Tuning an antibody against an Acinetobacter LprI-like protein

The target is an Acinetobacter protein with a lysozyme inhibitor LprI-like N-terminal domain, and the sequence here may cover just one domain. The site combines a helical surface with the loop at the chain's C-terminal end.

Target: MNNIFSKWLYIWGFVSLSSVATALSATPTLQYSKTYDECTHAAKTGTNKQKCISAEYQRQNQRLKNAEQKLSVTLTANEKKRLLDAQKEWQAIHSFKDNQCNQTAFDDENAPTTSSKKMTGLECDQQFLERVTERAIELEQGKVRAEYYLDP

Starting antibody Fv: VH: EVQLLESGGGLVQPGGSLRLSCAASGFTESYPSSSWVRQAPGKGLEWVSAIYPSGGSTYYADSVKGRFTISRDNSKNTLYLQMNSLRAEDTAVYYCVKVDRRYTVVDNYATVSWGRGTTVTVSS VL: QSVLTQPPSVSEAPGQRVTIACSGSSSNIGRLSVSWYQQLPGKAPTLLIYYNDERPSGVSDRFSGSKSGTSASLAISGLQSEDEADYYCAALDISSLLVVFGGGTKVTVL

A model of the two together, with the target as the first chain:
């Protein structure tokens, strides 16, 4: 009954709801909106799924802006500067990763025909949404990573 | 008390191979971001390669891309650099570099630890 | 050559102040933070400044860092003989996601 496929889908990153790896449910772990979950369950085409992702990105980006503002009002001037610098760095890397993903996905028509290869544009858009949502959660928790001064 | 212990350097002929190792202990993260930096005799520092702690992403300087492979073994807390098709220009001291950090805006505490280096000499 | 540009050497009398410039571009220092490393003769480098102007525990406040535009600067005040070393700036370059170093600056105490 709990066969191999079940376990994979529930690895949980999502399981369980949550916890699952492959699929998805971000509600228990990444906390996407209920509207996003309903949209993606109803979507039957890649284009409709992209619309769901785009709408959720707007919501999560606003969440990120709100988290940044709330954190900033609790900070000293020096801490605000650290926050601003960290956000500039995060944004630069966030944009670079998306550009890199989309260039690779666009070029995949020349790749081997096996599906062992690359991300689609839809998968790139999904990662873009995931990064902004994770960053919003980090800022809501008061965490700001500073790992880029010697490492990518 | 972070400790880095590099090994695997030596004398090798052009076209040969070596594998460098860096054993790490004392870090507060289970596997911090890690990289290799080299210094040719009498020259400055040159970034060689890096590996992310999550996701397994690897990065290489253009001068070594296609010839060098960075990897890690999390169960041994060890970083590796496989060097193939070695050239005279690869002659250098190779340093293992690891970042140990704590994260908040208030407590943005980072240390960068360097090993003492292992020497690679590529010579006919 | 090195992506970040530093003067090859600077010198000054004991007790004086030296500064070391590090020039980069909008794809590295202009967008991302700068770190500085000290390499004493015969030793491995050690972290001196991170995040543009932060000092790790144990680093003297005679060392200070700053950044403006696409350039960074390290200052050493109250110069002492044990400050004779090579100093390197470093930053991530966003166009490649590689770390880039300056060519190094040798500090001599006269």
């Amino acid at each position: 009954m709990n066969n191999i496929f079940s376990k994979w889908l529930y690895i949980w990153g999502f399981v369980s709801l949550s916890s699952v790896a492959t699929a998805l449910s971000a509600t228990p772990t990444l906390q996407y909106s209920k509207t996003y979950d309903e949209c993606t369950h109803a979507a039957k085409t890649g284009t409709n799924k992209q619309k769901c992702i785009s709408a959720e990105y707007q919501r999560q980006n606003q969440r990120l802006k709100n988290a940044e503002q709330k954190l900033s009002v609790t900070l000293t001037a020096n801490e605000k500067k650290r926050l601003l610098d960290a956000q500039k760095e995060w944004q630069a890397i966030h944009s670079f990763k998306d550009n890199q993903c989309n260039q690779t996905a666009f070029d995949d028509e020349n790749a081997p025909t096996t599906s062992s290869k690359k991300m689609t544009g839809l998968e790139c858009d999904q990662q873009f949404l995931e990064r902004v949502t994770e960053r919003a959660i980090e800022l809501e928790q008061g965490k700001v990573r500073a790992e880029y001064y010697l490492d990518p | 008390e972070v400790q880095l212990l590099e090994s695997g350097g030596g004398l090798v002929q052009p076209g040969g191979s070596l594998r460098l190792s860096c054993a790490a202990s004392g870090f507060t993260e289970s596997y911090p971001s890690s990289s290799w930096v080299r210094q040719a005799p009498g020259k400055g520092l040159e970034w060689v390669s890096a590996i992310y702690p999550s996701g397994g992403s690897t990065y290489y300087a253009d001068s070594v891309k296609g010839r060098f492979t960075i990897s890690r073994d999390n169960s041994k807390n060890t970083l590796y650099l496989q060097m193939n098709s070695l050239r005279a220009e690869d002659t250098a001291v190779y340093y293992c570099v690891k970042v140990d950090r704590r994260y908040t805006v208030v407590d943005n505490y980072a240390t960068v630890s360097w090993g003492r280096g292992t020497t690679v000499t590529v010579s006919s | 050559q090195s992506v970040l540009t530093q003067p090859p050497s600077v010198s000054e009398a004991p007790g004086q102040r030296v500064t070391i410039a590090c020039s980069g571009s909008s794809s590295n220092i202009g967008r991302l933070s700068v770190s500085w490393y000290q390499q004493l003769p015969g030793k491995a480098p050690t972290l001196l400044i991170y995040y543009n102007d932060e000092r790790p525990s144990g680093v003297s406040d005679r060392f200070s860092g700053s950044k403006s535009g696409t350039s960074a600067s390290l200052a050493i005040s109250g110069l002492q003989s044990e400050d004779e070393a090579d100093y390197y700036c470093a930053a991530l370059d966003i166009s490649s996601l590689l770390v880039v170093f300056g060519g190094g600056t040798k500090v001599t105490v006269l």

Numbering runs sequentially along each chain. Antibody residues are marked heavy or light, and the rest are the target's. Every structure and effect comes from comparing computed predictions, with nothing measured. Each mutant is made from the baseline, the best design so far, and judged against it.

The mutant with light S33T and L97F is flagged for lower predicted affinity. Neither it nor the starting antibody settles into a reliable pose, so contacts cannot explain the drop. The baseline stays.

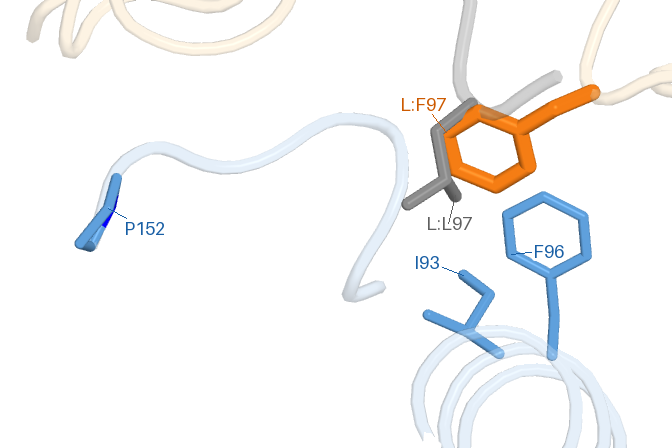
Light L97F near target Ile93, Phe96 and Pro152, with the old side chain gray, the new one orange and the target's residues blue. Only one of the repeated predictions is pictured each time, with dashes for its possible hydrogen bonds; only those that persist from model to model count as bonds in the text.

The verdict on light L32F and V99I is improved predicted binding. A credible pose now appears, with light Phe32 in CDR-L1 against Glu89 and Ile93, and light Ile99 in CDR-L3 against Leu150. Both side chains are larger and still hydrophobic, which plausibly helps them reach the helix and the loop. This pair becomes the baseline.

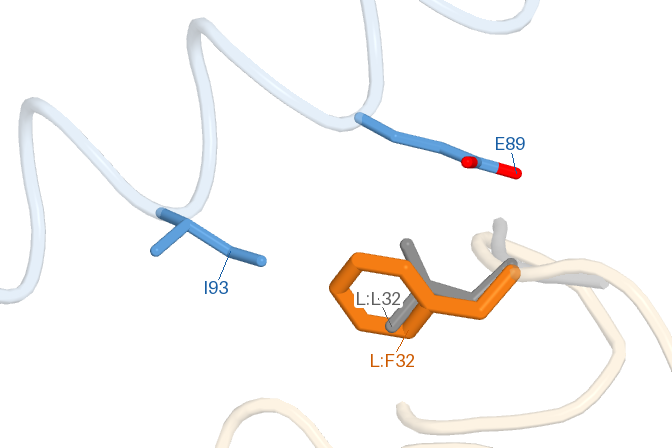
Light L32F beside target Glu89 and Ile93, with the old binder laid onto the new pose.

A note on heavy V105I and V106R with light R31K: predicted binding goes up. In CDR-H3, heavy Val105 lay against Leu75, Glu79 and Gly142. As the pose shifts, heavy Ile105 meets Glu79, Arg82, Leu83 and Val144, and its backbone hydrogen bond moves from Gly142 to Val144. Heavy Arg106 hydrogen bonds to Thr74, where valine had no steady partner, while light Lys31 only grazes Glu89. The longer heavy side chains may explain the gain, and all three mutations carry forward.

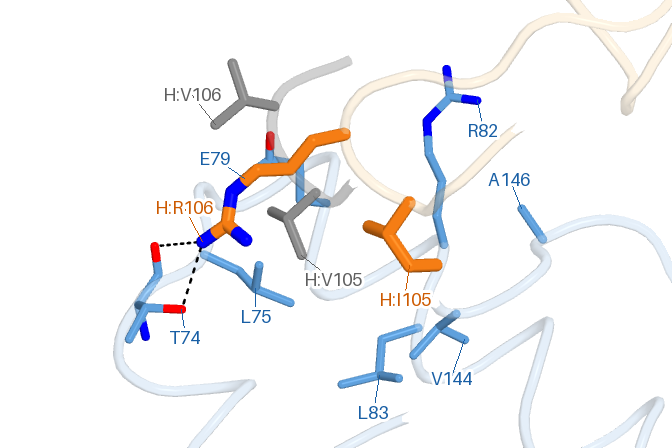
Heavy V105I and V106R among target Thr74, Leu75, Glu79, Arg82, Leu83 and Val144.

Heavy S54T with light Y51K is flagged for far lower predicted affinity. The model can no longer place the antibody reliably. Heavy Ser54 had no steady contact, whereas light Tyr51 in CDR-L2 rested on Glu147, so losing that ring is the likelier cause. Both mutations are dropped.

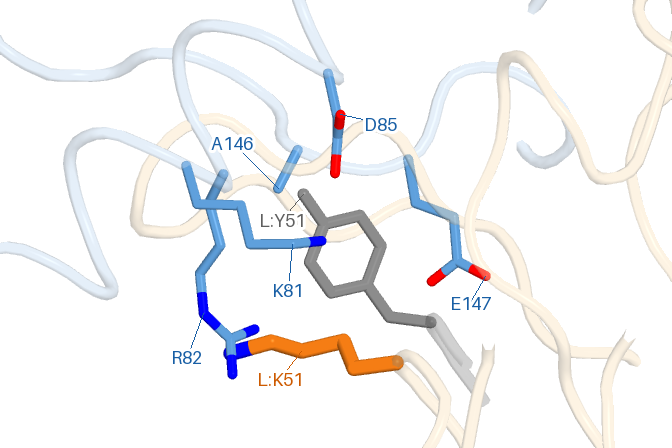
Light Y51K near target Arg82, Asp85 and Glu147, with the mutant laid onto the earlier pose.

The verdict on heavy Y103F and R106L with light S95N is reduced predicted binding. Heavy Phe103 keeps tyrosine's contact with Arg145 but trades Ala146 for Glu147. Heavy Leu106 cannot hydrogen bond to Thr74 through its side chain and only brushes Glu79, while light position 95 still skims Phe96. The pose moves and heavy Arg101 loses its packing on Asp151. The missing polar groups may be the cost, and the baseline holds.

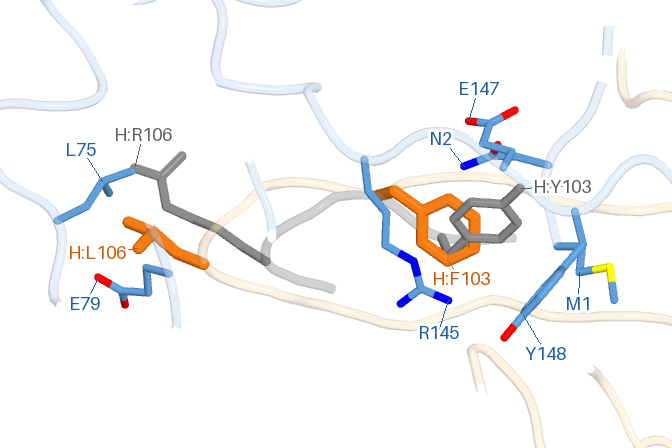
Heavy Y103F and R106L with target Leu75, Glu79, Arg145 and Glu147.

A note on heavy Y103Q with light F32Y: predicted binding goes down sharply. No dependable pose remains. Glutamine removes the ring that lay on Arg145 and Ala146, and tyrosine adds a hydroxyl to the ring against Glu89 and Ile93. Either could be responsible, and neither is kept.

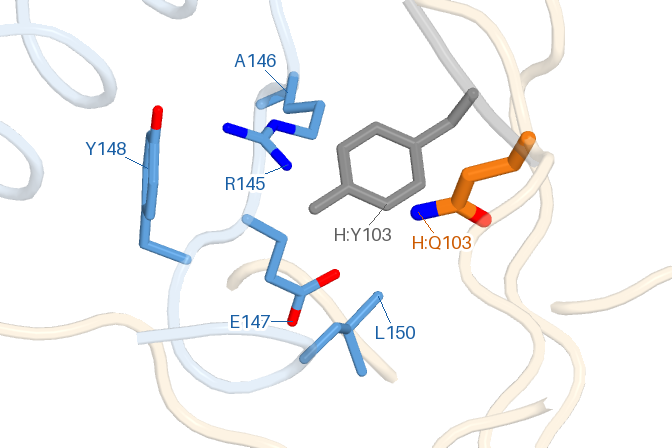
Heavy Y103Q near target Arg145, Ala146 and Glu147, with the mutant laid onto the earlier pose.

The mutant with light F32H, Y51I and I94A is flagged for much lower predicted affinity. Again the pose is unresolved. Histidine offers Ile93 a more polar ring, isoleucine replaces the tyrosine on Glu147, and alanine shortens a side chain that covered Ala92, Ile93 and Phe96. Together they probably give up too much packing, so the baseline stands.

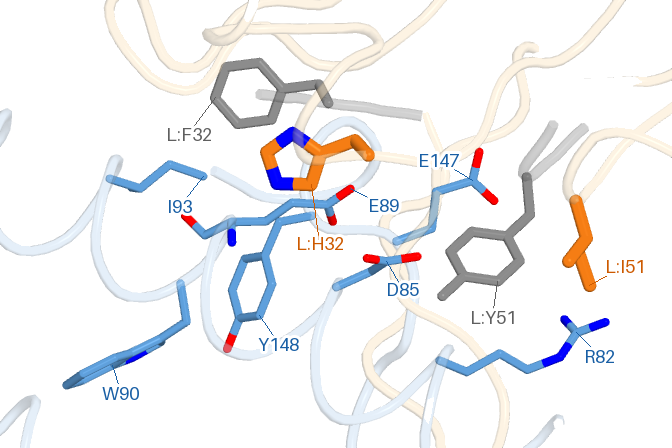
Light Y51I and F32H near target Glu89, Ile93 and Glu147, with the mutant laid onto the earlier pose.

The verdict on light S35H, S95N and L97F is roughly unchanged predicted binding. Light Phe97 adds Ile93 to leucine's contact with Phe96, and light Ser33 gains a hydrogen bond to Glu89. Light Asn95 loses a faint touch on Phe96, and light position 35 has no steady contact either way. Extra contacts need not add up to a better design, and these mutations are left behind.

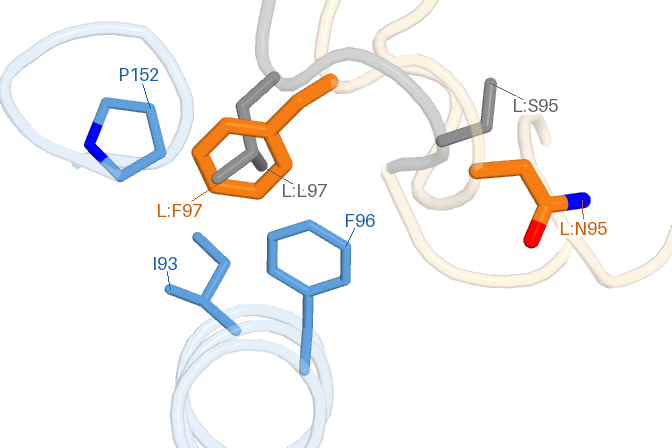
Light L97F and S95N near target Ile93, Phe96 and Pro152.

A note on heavy T104D and Y109T: predicted binding goes up. Heavy Asp104 gives up threonine's packing on Lys143 and just grazes Gly142 and Val144, while heavy position 109 makes no steady contact before or after. The benefit may be indirect. In the shifted pose, heavy Tyr103 forms a backbone hydrogen bond with Val144, heavy Arg101 packs against Glu147, and heavy Arg106 takes over Glu79 from heavy Ile105. This is the new baseline.

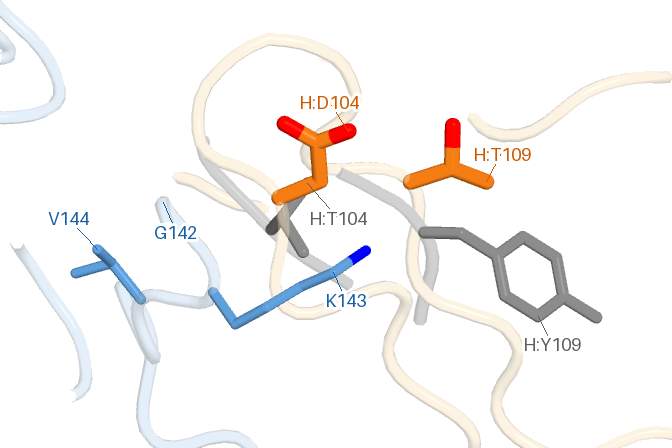
Heavy T104D and Y109T with target Gly142, Lys143 and Val144.

Heavy S54Y and R101L with light Y51I are flagged for lower predicted affinity. Heavy Arg101 made salt bridges with Glu147 and Asp151 and a hydrogen bond to the Tyr149 backbone, none of which leucine's side chain can supply. Light Tyr51, which in this baseline lies against Arg82 and hydrogen bonds to Asp85, becomes an isoleucine resting on Ala146. Heavy Tyr54 only brushes Asp151. The lost polar contacts are a likely explanation, and the mutant is set aside.

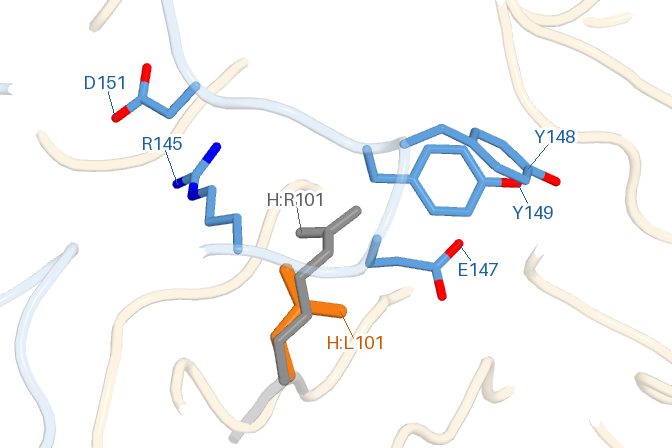
Heavy R101L near target Arg145, Glu147, Tyr149 and Asp151.

The verdict on heavy S54G and D104N is reduced predicted binding. Heavy position 54 still has no steady partner, and heavy Asn104 grazes Gly142 and Val144 as aspartate did. However, the backbone hydrogen bond from heavy Tyr103 to Val144 disappears, hinting that aspartate helps position CDR-H3, though the glycine could also contribute. The baseline is retained.

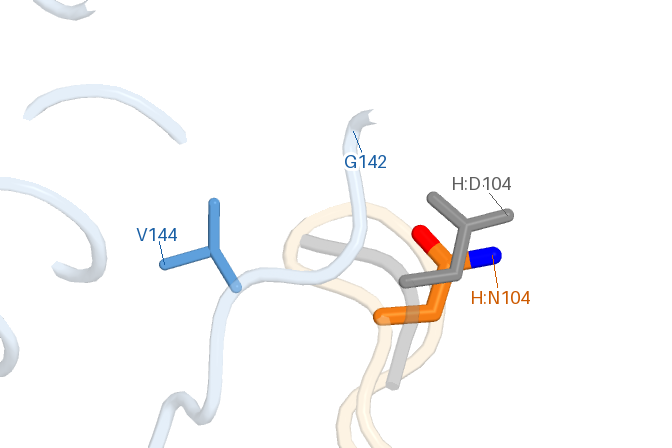
Heavy D104N beside target Gly142 and Val144.

A note on heavy S30Q and Y103D with light L97K: predicted binding falls steeply. Heavy Asp103 keeps the Val144 backbone bond and the Arg145 contact but loses Lys143. Light Leu97 nestled among Ile93, Phe96, Lys97 and Pro152, whereas lysine keeps only Phe96. A positive charge probably suits this largely nonpolar patch poorly, especially beside the target's own lysine. Heavy position 30 has no steady contact, and nothing is carried forward.

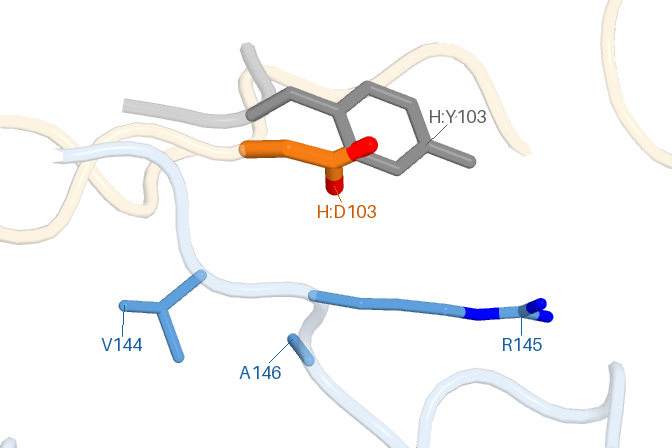
Heavy Y103D near target Val144, Arg145 and Ala146, with the old binder laid onto the new pose.

Heavy R101D with light S33L is flagged for lower predicted affinity. Heavy Asp101 loses the salt bridges to Glu147 and Asp151 and merely skims Arg145 and Tyr149. Light Leu33 keeps its backbone bond to Glu89 and adds packing there and on Asp85, but the pose shifts. As with leucine at heavy 101, losing the positive charge looks costly, even though arginine sits near the like-charged Arg145. The baseline remains.

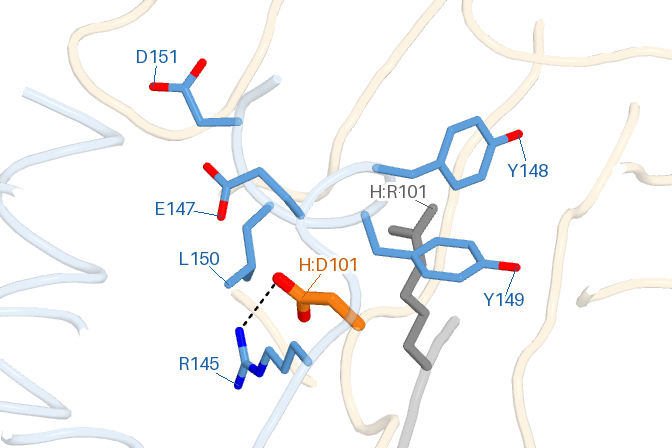
Heavy R101D near target Arg145, Glu147, Tyr149 and Asp151.

The verdict on light I94P and S95K is reduced predicted binding. Proline keeps Phe96 but loses isoleucine's reach to Ala92 and Ile93, while light Lys95 swaps a faint contact with Phe96 for one with Gln100. Light Leu97 also slips off Ile93, suggesting that CDR-L3 now fits the helix less well. Neither mutation stays.

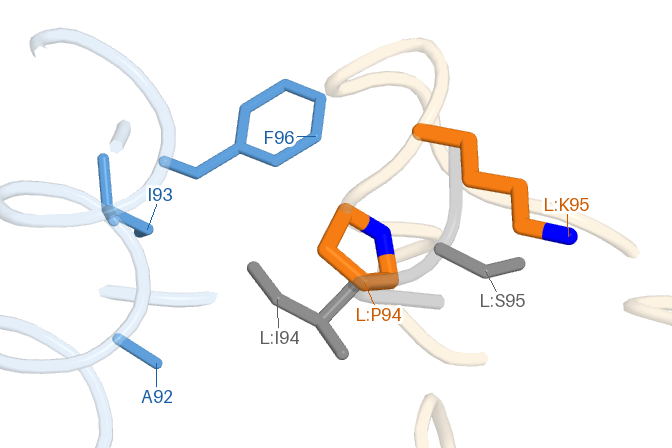
Light I94P and S95K beside target Ala92, Ile93 and Phe96.

A note on heavy D100Y with light S33G and S96T: predicted binding goes up. Heavy position 100 has no steady contact as either residue, and light position 96 still grazes Phe96. Light Gly33 loses the backbone hydrogen bond to Glu89, and light Tyr51 loses its bond to Asp85. The contacts do not explain this gain, but all three mutations are kept.

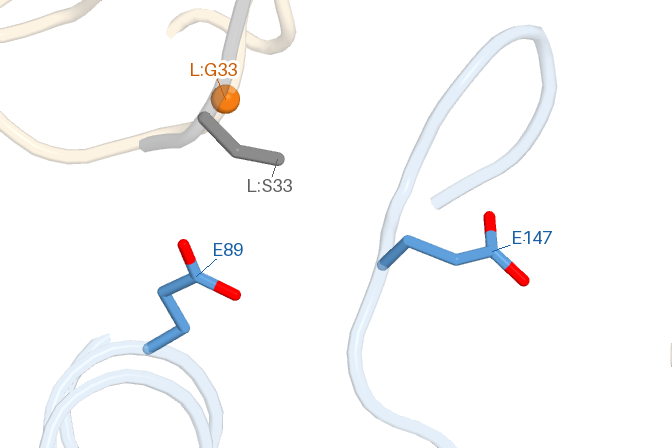
Light S33G near target Glu89 and Glu147.

That mutant is the best overall, with a confidently modelled interface and far better predicted binding than the start. It carries heavy D100Y, T104D, V105I, V106R and Y109T, plus light R31K, L32F, S33G, S96T and V99I.

Final antibody Fv: VH: EVQLLESGGGLVQPGGSLRLSCAASGFTESYPSSSWVRQAPGKGLEWVSAIYPSGGSTYYADSVKGRFTISRDNSKNTLYLQMNSLRAEDTAVYYCVKVYRRYDIRDNTATVSWGRGTTVTVSS VL: QSVLTQPPSVSEAPGQRVTIACSGSSSNIGKFGVSWYQQLPGKAPTLLIYYNDERPSGVSDRFSGSKSGTSASLAISGLQSEDEADYYCAALDISTLLIVFGGGTKVTVL

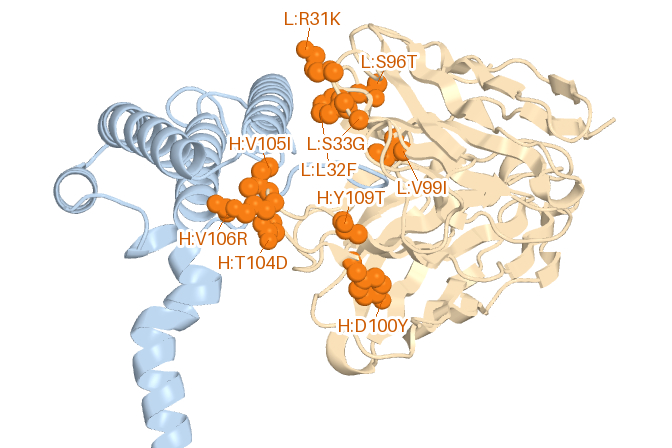
The whole final complex, with the target pale blue, the binder pale orange and side chains that differ from the start as orange spheres.

Since mutations came in groups, the lessons for single positions are inferences. On the helices, the predictions favor hydrophobic side chains: light Phe32, Ile94 and Leu97 around Ile93 and Phe96, and heavy Ile105 against Leu75, Arg82 and Leu83. Nearby, they favor heavy Arg106 hydrogen bonding to Thr74 and the ring of light Tyr51 on Arg82.

Along the terminal loop, they favor a positive charge at heavy 101 for Glu147 and Asp151, and tyrosine at heavy 103 against Lys143 and Arg145, with its backbone bonded to Val144 and aspartate next door at heavy 104. Leu150 calls for nonpolar cover, supplied by light Ile99, Tyr37 and Phe101 and heavy Val97. The changes to avoid, on these predictions, are removing the charge at heavy 101, replacing the tyrosines at heavy 103 and light 51, shortening light 94, and making light 32 more polar or light 97 charged.